# Reading an Antibody Interface on the Divalent Cation Tolerance Protein

A glutamate stands out on this surface: a negative charge on a helix, with a positively charged arginine right after it in the chain. The target is the divalent cation tolerance protein, and the binder is an antibody Fv. Every structure and every outcome here is computed, not measured, so whether any of these designs binds is unknown.

Target: MIVLVETTASSRDEAERIARLCVERGLAACANIDEVRSIYRWQGEMQEETEFRILLKTARESLDALSALIRTNHSYEEPAILALEVCGGSPSFLAWVKENSRGEGG

Starting design: VH: EVQLVESGGGLVQPGGSLRLSCAASGFTISDYYMHWVRQAPGKGLEWVAYISTRSGLTSYADSVKGRFTISADTSKNTAYLQMNSLRAEDTAVYYCAREKLGKPTGLDYWGQGTLVTVSS VL: DIQMTQSPSSLSASVGDRVTITCRASQSVYLFFAWYQQKPGKAPKLLIYSASKLQSGVPSRFSGSRSGTDFTLTISSLQPEDFATYYCQQSLSLRQTFGQGTKVEIK

Co-folded model of the target and the binder:
Amino acid sequence: MIVLVETTASSRDEAERIARLCVERGLAACANIDEVRSIYRWQGEMQEETEFRILLKTARESLDALSALIRTNHSYEEPAILALEVCGGSPSFLAWVKENSRGEGG
Amino acid sequence: EVQLVESGGGLVQPGGSLRLSCAASGFTISDYYMHWVRQAPGKGLEWVAYISTRSGLTSYADSVKGRFTISADTSKNTAYLQMNSLRAEDTAVYYCAREKLGKPTGLDYWGQGTLVTVSS
Amino acid sequence: DIQMTQSPSSLSASVGDRVTITCRASQSVYLFFAWYQQKPGKAPKLLIYSASKLQSGVPSRFSGSRSGTDFTLTISSLQPEDFATYYCQQSLSLRQTFGQGTKVEIK
């Protein structure tokens, strides 16, 4: 099973650093990065800012290790990390993601 | 045969500079992180820095950040450690080691080390 | 930085003894963990990677295990060549760290 993992960073440089780390460590097959406008409430006040979203494609069995890698190496103390299960897709692409995101589990 | 050979160590005064080299043979560094790890006389191992030869991603221990720079030249199959503003506490044997990209295989091969002595 | 605390700092043992060394991480490091052996005057040698996987060429008397943040290196029957210092390492963080080492000495 494949999951999509989403997190956000405050700068493009950080988003790219985290994305490269996750792919280079074999815990994500690929990462997509885009600029997003974040709107949310914090301590009773509306907040608006530009952030950079990282969307990672990974095997389900790598989710916990990938989340730990992101959290440990993220500038935010408590970064948003969300996982969405993938219910289907092209078989060759799903296989490619599994092959390139299993990490070293054993 | 895999080999990592460190060079460039020696005696230097505080505030001085040295450049260490780690020449690799028997493999290409292009698919590896290259690391420097040091060991002060009679002490344990202290990780210093690494570089991804693929992306150029680097990381440094707090004790050397801002003073040391790791680099790699894949065309020469060599990693480097530029050490500036050297201090007495930088005295150590400096090992280079490799770590395969894509799998957490640990530092599976180490060089023999080169001694750096910082003394006035 | 993630702190790696080894115990004991040193131990004495006889050939044939079962030896256990532990390493505790200050937070979970999952499988980003390795054990190394170092003999005097030599570079360290990788023994165990990914917490429990035996490196090629390492004798099967060595084994590693993980329970949460606690990691264990076991030598099932100590041999004369196993008298050395052993280090644990985490590689989860960009800033990697070693434990302080455990010296195994002949009794």

Binder residues carry the prefix H: (heavy chain) or L: (light chain); target residues have none. Numbering runs sequentially along each chain.

The glutamate is E24. In the starting model it is held by hydrogen bonds from H:Y33, H:S52 and H:S55, and by a backbone pairing with H:G102. Neighbouring R25 bonds to H:Y33 and to the backbone of L:S91. The light chain also covers a greasier patch: L:Y30 lies over D64, A65 and A68, while L:L92 covers A68, L69 and T72. H:L57 and L:L94 both reach L21.

Each round tests one substitution against the baseline, the best design so far.

## L:S93N

L:S93 sits in CDR-L3, making only slight contact with R25, T72 and N73. What happens if asparagine, also polar but larger, takes its place?

Result: L:S93N is predicted to be deleterious, so the baseline stays. The model does not place the new side chain with confidence. A plausible reading is that this spot has little room for anything larger than serine.

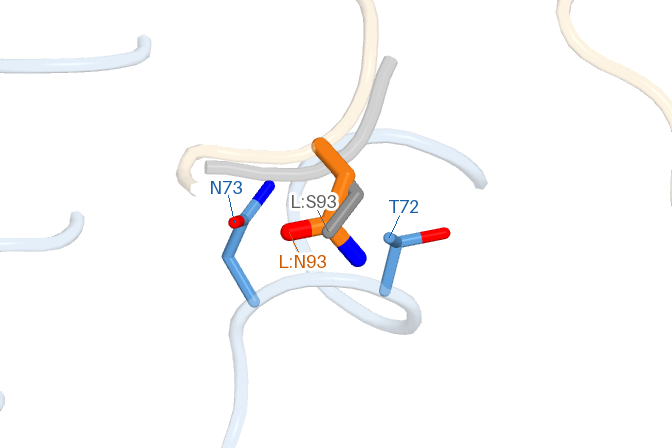
L:S93N in close-up, with the old side chain in gray, the new one in orange, and target residues T72 and N73 in blue. Here and below, any dashes link polar atoms that lie close in one sampled model; the text counts only contacts that most of the models share.

## H:G102K

H:G102, in CDR-H3, has no side chain and pairs with E24 backbone to backbone. Would a lysine here, positively charged and near a glutamate, strengthen the contact?

Result: the modelled interface deteriorates with H:G102K, and the baseline is unchanged. The lysine has no reliable modelled position, so no charge pairing with E24 can be claimed. The long side chain probably fits poorly where glycine had none.

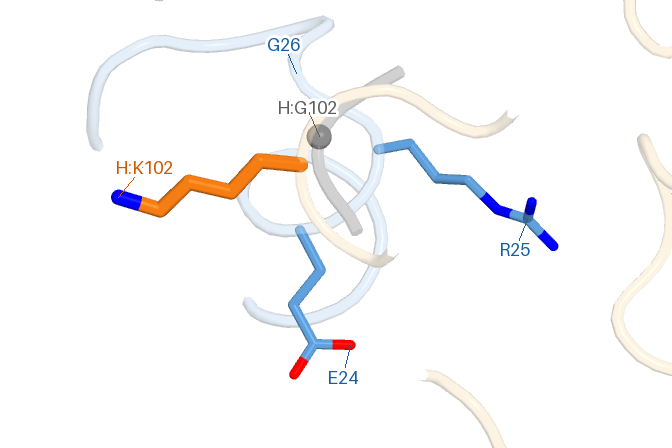
H:G102K in close-up, with target residues E24, R25 and G26.

## H:S55R

In CDR-H2, H:S55 hydrogen-bonds to E24. Arginine brings a positive charge and much more length. Does opposite charge win out?

Result: H:S55R ranks lower than the baseline, which is kept. The arginine's placement is uncertain, and the serine's bond to E24 is not seen to be replaced. Its bulk may be the problem, despite a charge that looks suitable on paper.

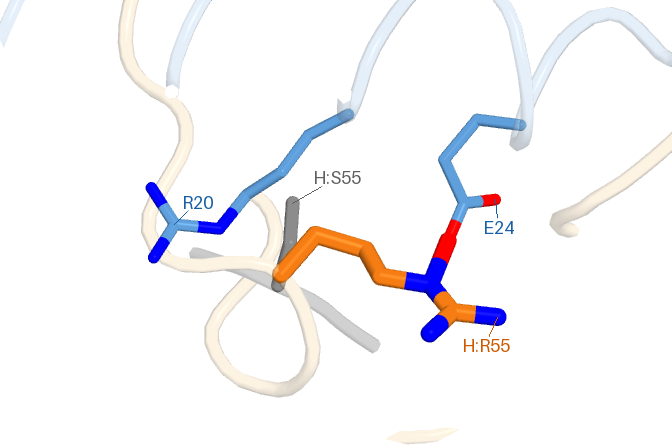
H:S55R in close-up, with target residues R20 and E24.

## H:S55N

Asparagine at the same position is uncharged and shorter than arginine, yet still larger than serine. Is it a workable compromise?

Result: a predicted loss again, and the baseline carries on. Asparagine is not confidently placed either. Since a charged and a neutral replacement both fall short, size is the likelier shared cause.

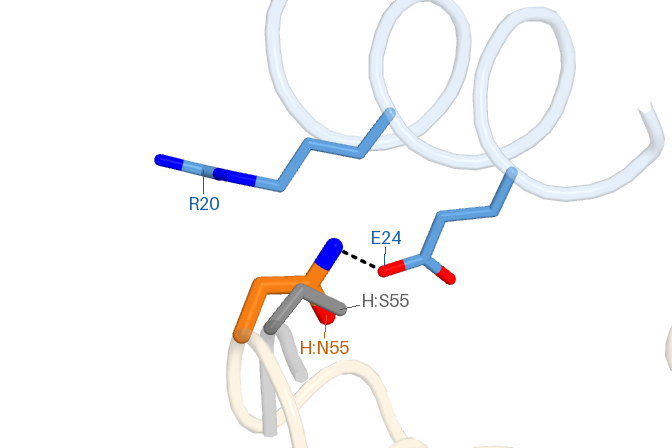
H:S55N in close-up, with target residues R20 and E24.

## H:T105Y

H:T105 lies in CDR-H3 without a steady contact to the target. What does a large aromatic tyrosine do there?

Result: H:T105Y is predicted to be beneficial and becomes the new baseline. The contacts do not explain why, because the tyrosine has no steady target contact in this model either. An indirect effect on the loop is possible, but nothing here shows it.

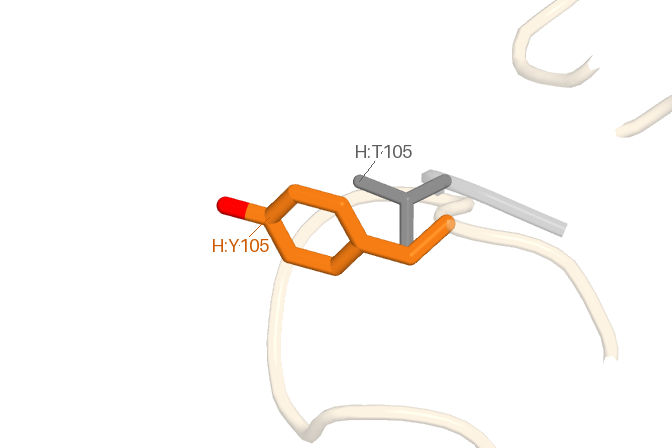
H:T105Y in close-up, with no target residue close enough to be drawn.

## H:P104I

Next door, H:P104 also lacks a steady target contact. Isoleucine is hydrophobic too, but without proline's rigid ring. How does the loop respond?

Result: a large predicted gain, and H:P104I joins the baseline. H:I104 now packs against R25 and G103 and forms a backbone-to-backbone hydrogen bond with G103. Nearby, H:S55 touches R20 and H:K103 touches G105, while L:F32 trades contact with R25 for contact with L69. The new contacts at the target's tail likely account for much of the gain.

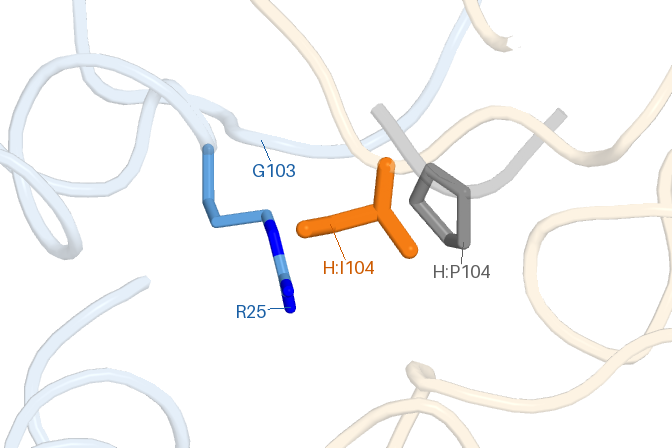
H:P104I in close-up, with target residues R25 and G103.

## L:S91R

L:S91, in CDR-L3, bonds to R25 through its backbone, which a new side chain need not disturb. Can arginine be added here?

Result: L:S91R is predicted to be strongly deleterious and is not carried forward. The backbone bond survives, but H:Y33 loses its packing on R25, L:Y30 its contact with A65, and L:K53 its contact with E104. Placing one positive charge near another is a likely cause.

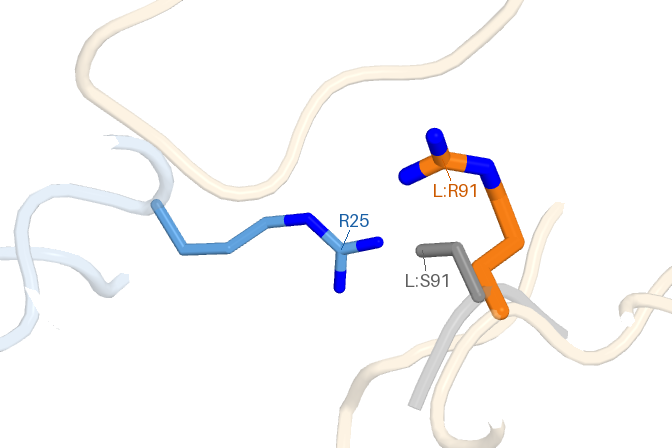
L:S91R in close-up, with target residue R25.

## L:S93Q

Back at L:S93, which barely meets T72 and N73 in the current baseline, glutamine offers a longer polar side chain. Does extra reach help?

Result: the modelled interface deteriorates sharply, and the baseline holds. L:Q93 does pack against T72, so the added contact does not pay for itself. As with asparagine, the larger side chain seems poorly accommodated.

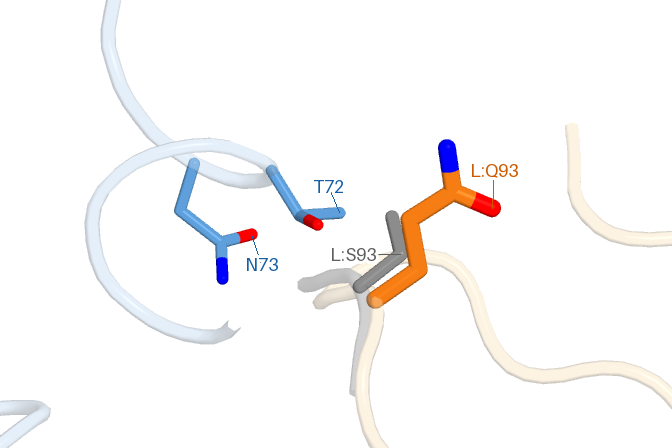
L:S93Q in close-up, with target residues T72 and N73.

## H:Y33K

H:Y33, in CDR-H1, hydrogen-bonds to both E24 and R25 and lies against R25. Lysine could favour the glutamate, but what of the arginine?

Result: H:Y33K ranks far lower, leaving the baseline as it was. Lysine packs on E24 but sits near R25 with the same charge, and tyrosine's bonds to both residues go. H:G102 gains a backbone bond with G26, while H:I104 loses its own with G103; H:K103 and L:L94 also lose contacts, with G103 and N73. Repulsion from R25 probably contributes.

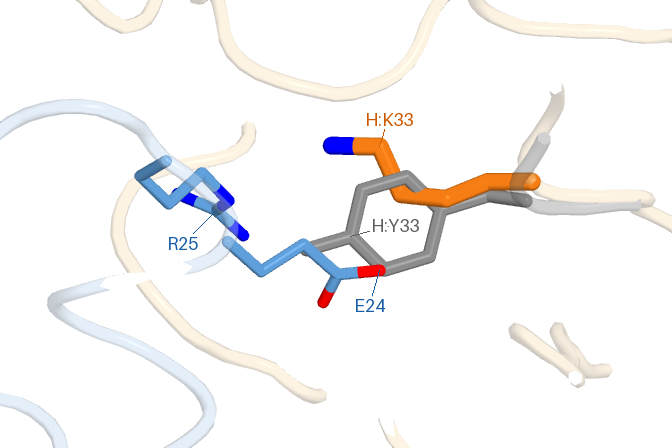
H:Y33K in close-up, with target residues E24 and R25.

## L:S93E

Would a negative charge at L:S93 fare differently from the neutral side chains?

Result: a large predicted loss, with no change of baseline. L:E93 packs against T72, and H:G102 gains a backbone bond with G26, but H:L57 no longer reaches L21, nor L:L94 N73. The glutamate is again larger than serine, which fits the earlier rounds here.

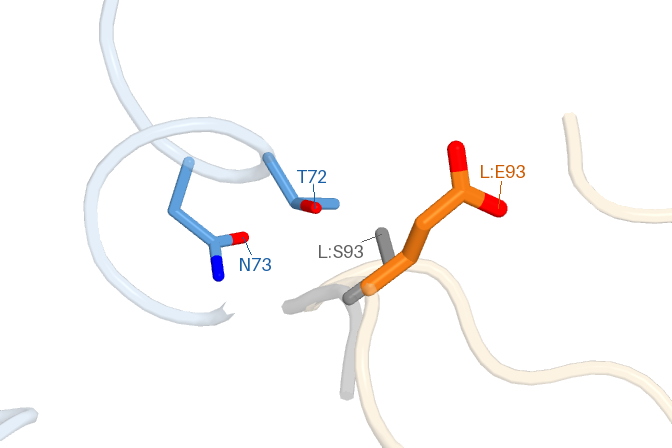
L:S93E in close-up, with target residues T72 and N73.

## H:L101M

H:L101, in CDR-H3, packs on E24. Methionine is similarly hydrophobic but more flexible. Does the swap matter?

Result: H:L101M is predicted to be neutral, and the baseline is retained. The packing on E24 persists, although H:L57 loses its contact with L21. Two hydrophobic side chains of similar size appear interchangeable here.

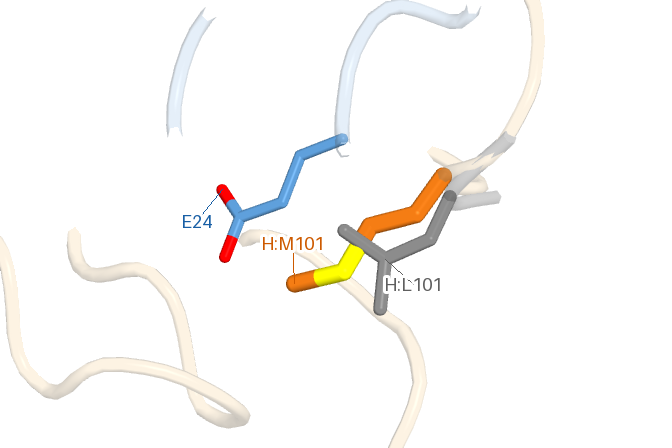
H:L101M in close-up, with target residue E24.

## L:L92Q

L:L92, in CDR-L3, covers A68, L69 and T72, and its backbone bonds to N73. Can polar glutamine stand in for leucine?

Result: L:L92Q is predicted to be strongly deleterious, so the baseline remains. The glutamine has no dependable modelled position. Swapping a hydrophobic side chain for a polar one beside A68 and L69 is a likely reason.

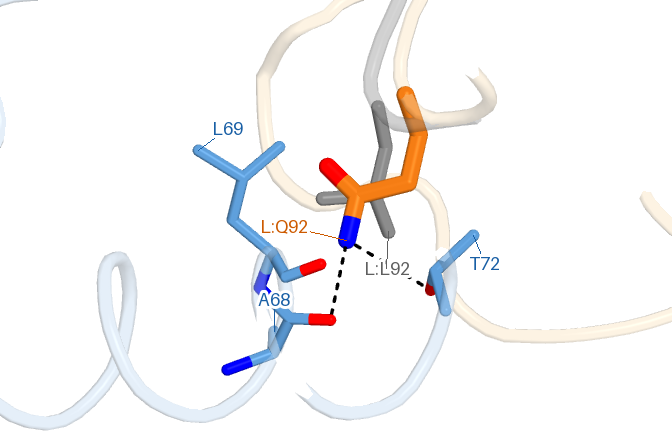
L:L92Q in close-up, with target residues A68, L69 and T72.

## L:S93T

Threonine keeps serine's hydroxyl and adds just one methyl group. Is that small enough for L:S93?

Result: even this ranks far lower, and the baseline is untouched. L:T93 packs on T72 and L:S50 gains a hydrogen bond to the backbone of G105. In exchange, L:L92 loses T72 and its backbone bond to N73, and L:L94 loses its backbone bond to N73 as well. The extra bulk may disturb the loop's hold on N73.

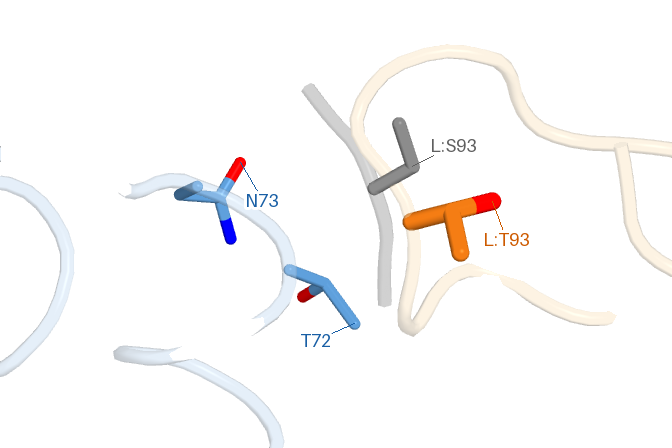
L:S93T in close-up, with target residues T72 and N73.

## L:F32W

L:F32, in CDR-L1, packs on L27, A65 and L69. Does tryptophan, a larger aromatic, cover more?

Result: a large predicted loss, and L:F32W is left out of the baseline. L:W32 keeps L27 and A65 but not L69. Elsewhere H:Y33 loses its packing on R25, H:S55 its contact with R20, and H:I104 its backbone bond with G103. The larger ring system probably fits less well.

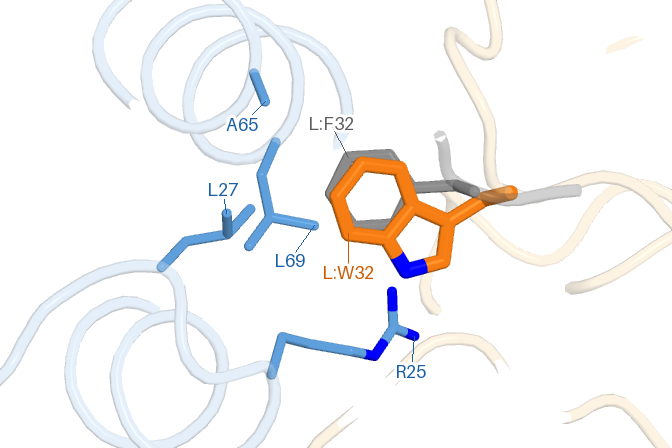
L:F32W in close-up, with target residues R25, L27, A65 and L69.

## L:L94M

L:L94, in CDR-L3, packs on R17, L21 and N73, and its backbone bonds to N73. What does methionine, unbranched and flexible, change?

Result: the modelled interface improves, and L:L94M enters the baseline. All of leucine's contacts are kept, and L:S50 gains a hydrogen bond to the backbone of G105. That bond may help, but the contacts explain the gain only in part.

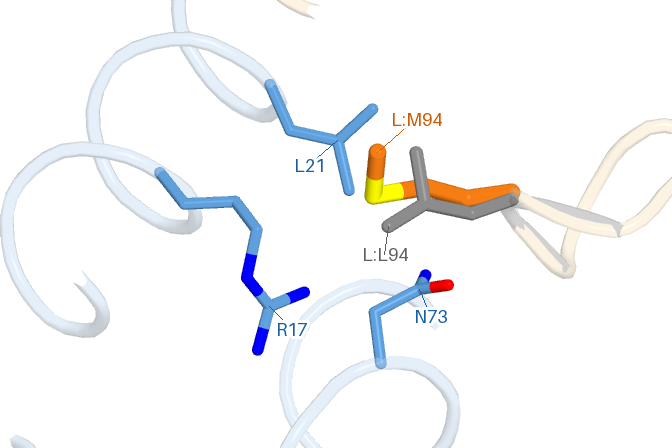
L:L94M in close-up, with target residues R17, L21 and N73.

## H:Y33N

Asparagine at H:Y33 is polar without lysine's charge. Can it keep the links to E24 and R25?

Result: H:Y33N is predicted to be deleterious, and the baseline persists. H:N33 only grazes E24, and H:Y50 loses its hydrogen bond to R25, though H:L57 gains contact with R20. The shorter, non-aromatic side chain likely cannot replace tyrosine.

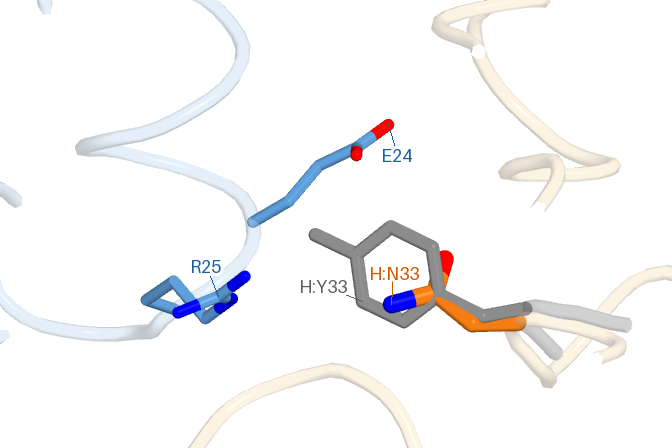
H:Y33N in close-up, with target residues E24 and R25.

## L:F32Y

Tyrosine differs from phenylalanine by one hydroxyl group. Is L:F32 tolerant of it?

Result: L:F32Y ranks far lower, so the baseline is kept. Only L27 remains in contact, with A65 and L69 lost. H:Y33 loses its bond and packing with R25, and H:Y50 its bond there. The added polar group probably suits this greasy patch poorly; like tryptophan, tyrosine is also larger than phenylalanine.

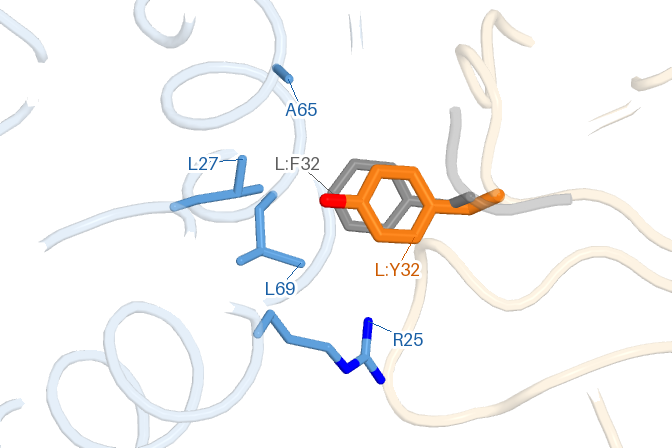
L:F32Y in close-up, with target residues R25, L27, A65 and L69.

## H:Y50E

H:Y50, in CDR-H2, hydrogen-bonds to R25. Would a glutamate, opposite in charge to that arginine, do better?

Result: a predicted loss, and the baseline does not move. The salt bridge with R25 does form, but H:L57 loses L21, L:Q27 its bond to T72, and L:S50 its bond to the backbone of G105. These losses may outweigh the new charge pair.

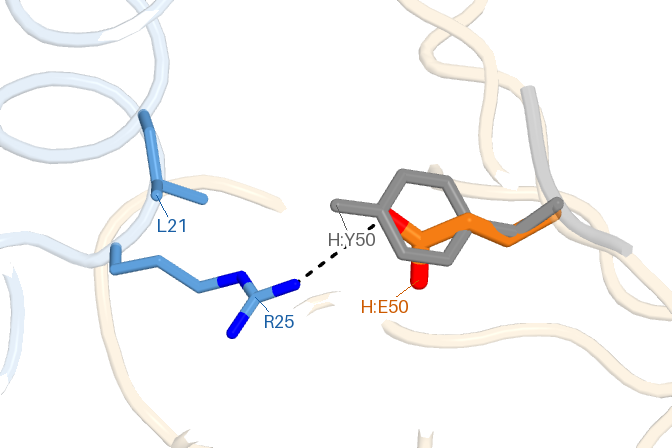
H:Y50E in close-up, with target residues L21 and R25.

## The best design

The best design combines H:T105Y, H:P104I and L:L94M, and is predicted to be far better than the start. In its final model H:Y105 packs on G105, a contact absent when that substitution was first tested.

Final design: VH: EVQLVESGGGLVQPGGSLRLSCAASGFTISDYYMHWVRQAPGKGLEWVAYISTRSGLTSYADSVKGRFTISADTSKNTAYLQMNSLRAEDTAVYYCAREKLGKIYGLDYWGQGTLVTVSS VL: DIQMTQSPSSLSASVGDRVTITCRASQSVYLFFAWYQQKPGKAPKLLIYSASKLQSGVPSRFSGSRSGTDFTLTISSLQPEDFATYYCQQSLSMRQTFGQGTKVEIK

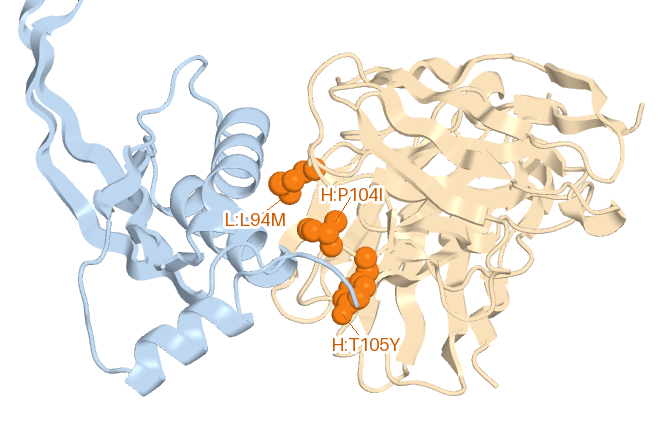
The whole final complex, with the target in pale blue, the binder in pale orange, and the side chains that differ from the start as orange spheres.

## What this target wants from a binder

The predictions favor treating E24 and R25 as a pair. Tyrosine at H:33 serves both; lysine and asparagine do not. Tyrosine at H:50 is favored over glutamate, even though glutamate gains a salt bridge. Added positive charge near R25 is best avoided, as L:S91R and H:Y33K suggest.

Around A65, A68 and L69, the predictions favor hydrophobic side chains of the right size: phenylalanine at L:32 and leucine at L:92. Near L21, methionine at L:94 is preferred to leucine, while at H:101 the two are about equal.

Small residues matter where the loops run close. Serine at L:93 outranks every replacement tried, all of them larger, even when they gain contact with T72. Serine at H:55 and glycine at H:102 also look best left alone, though the poorly placed substitutes there make the reasons less certain.

Finally, the target's tail, G103 to G106, offers room for improvement through CDR-H3. Isoleucine at H:104 brings the largest predicted gain, with packing and a backbone bond at G103. Tyrosine at H:105 helps too, for reasons its own round leaves open.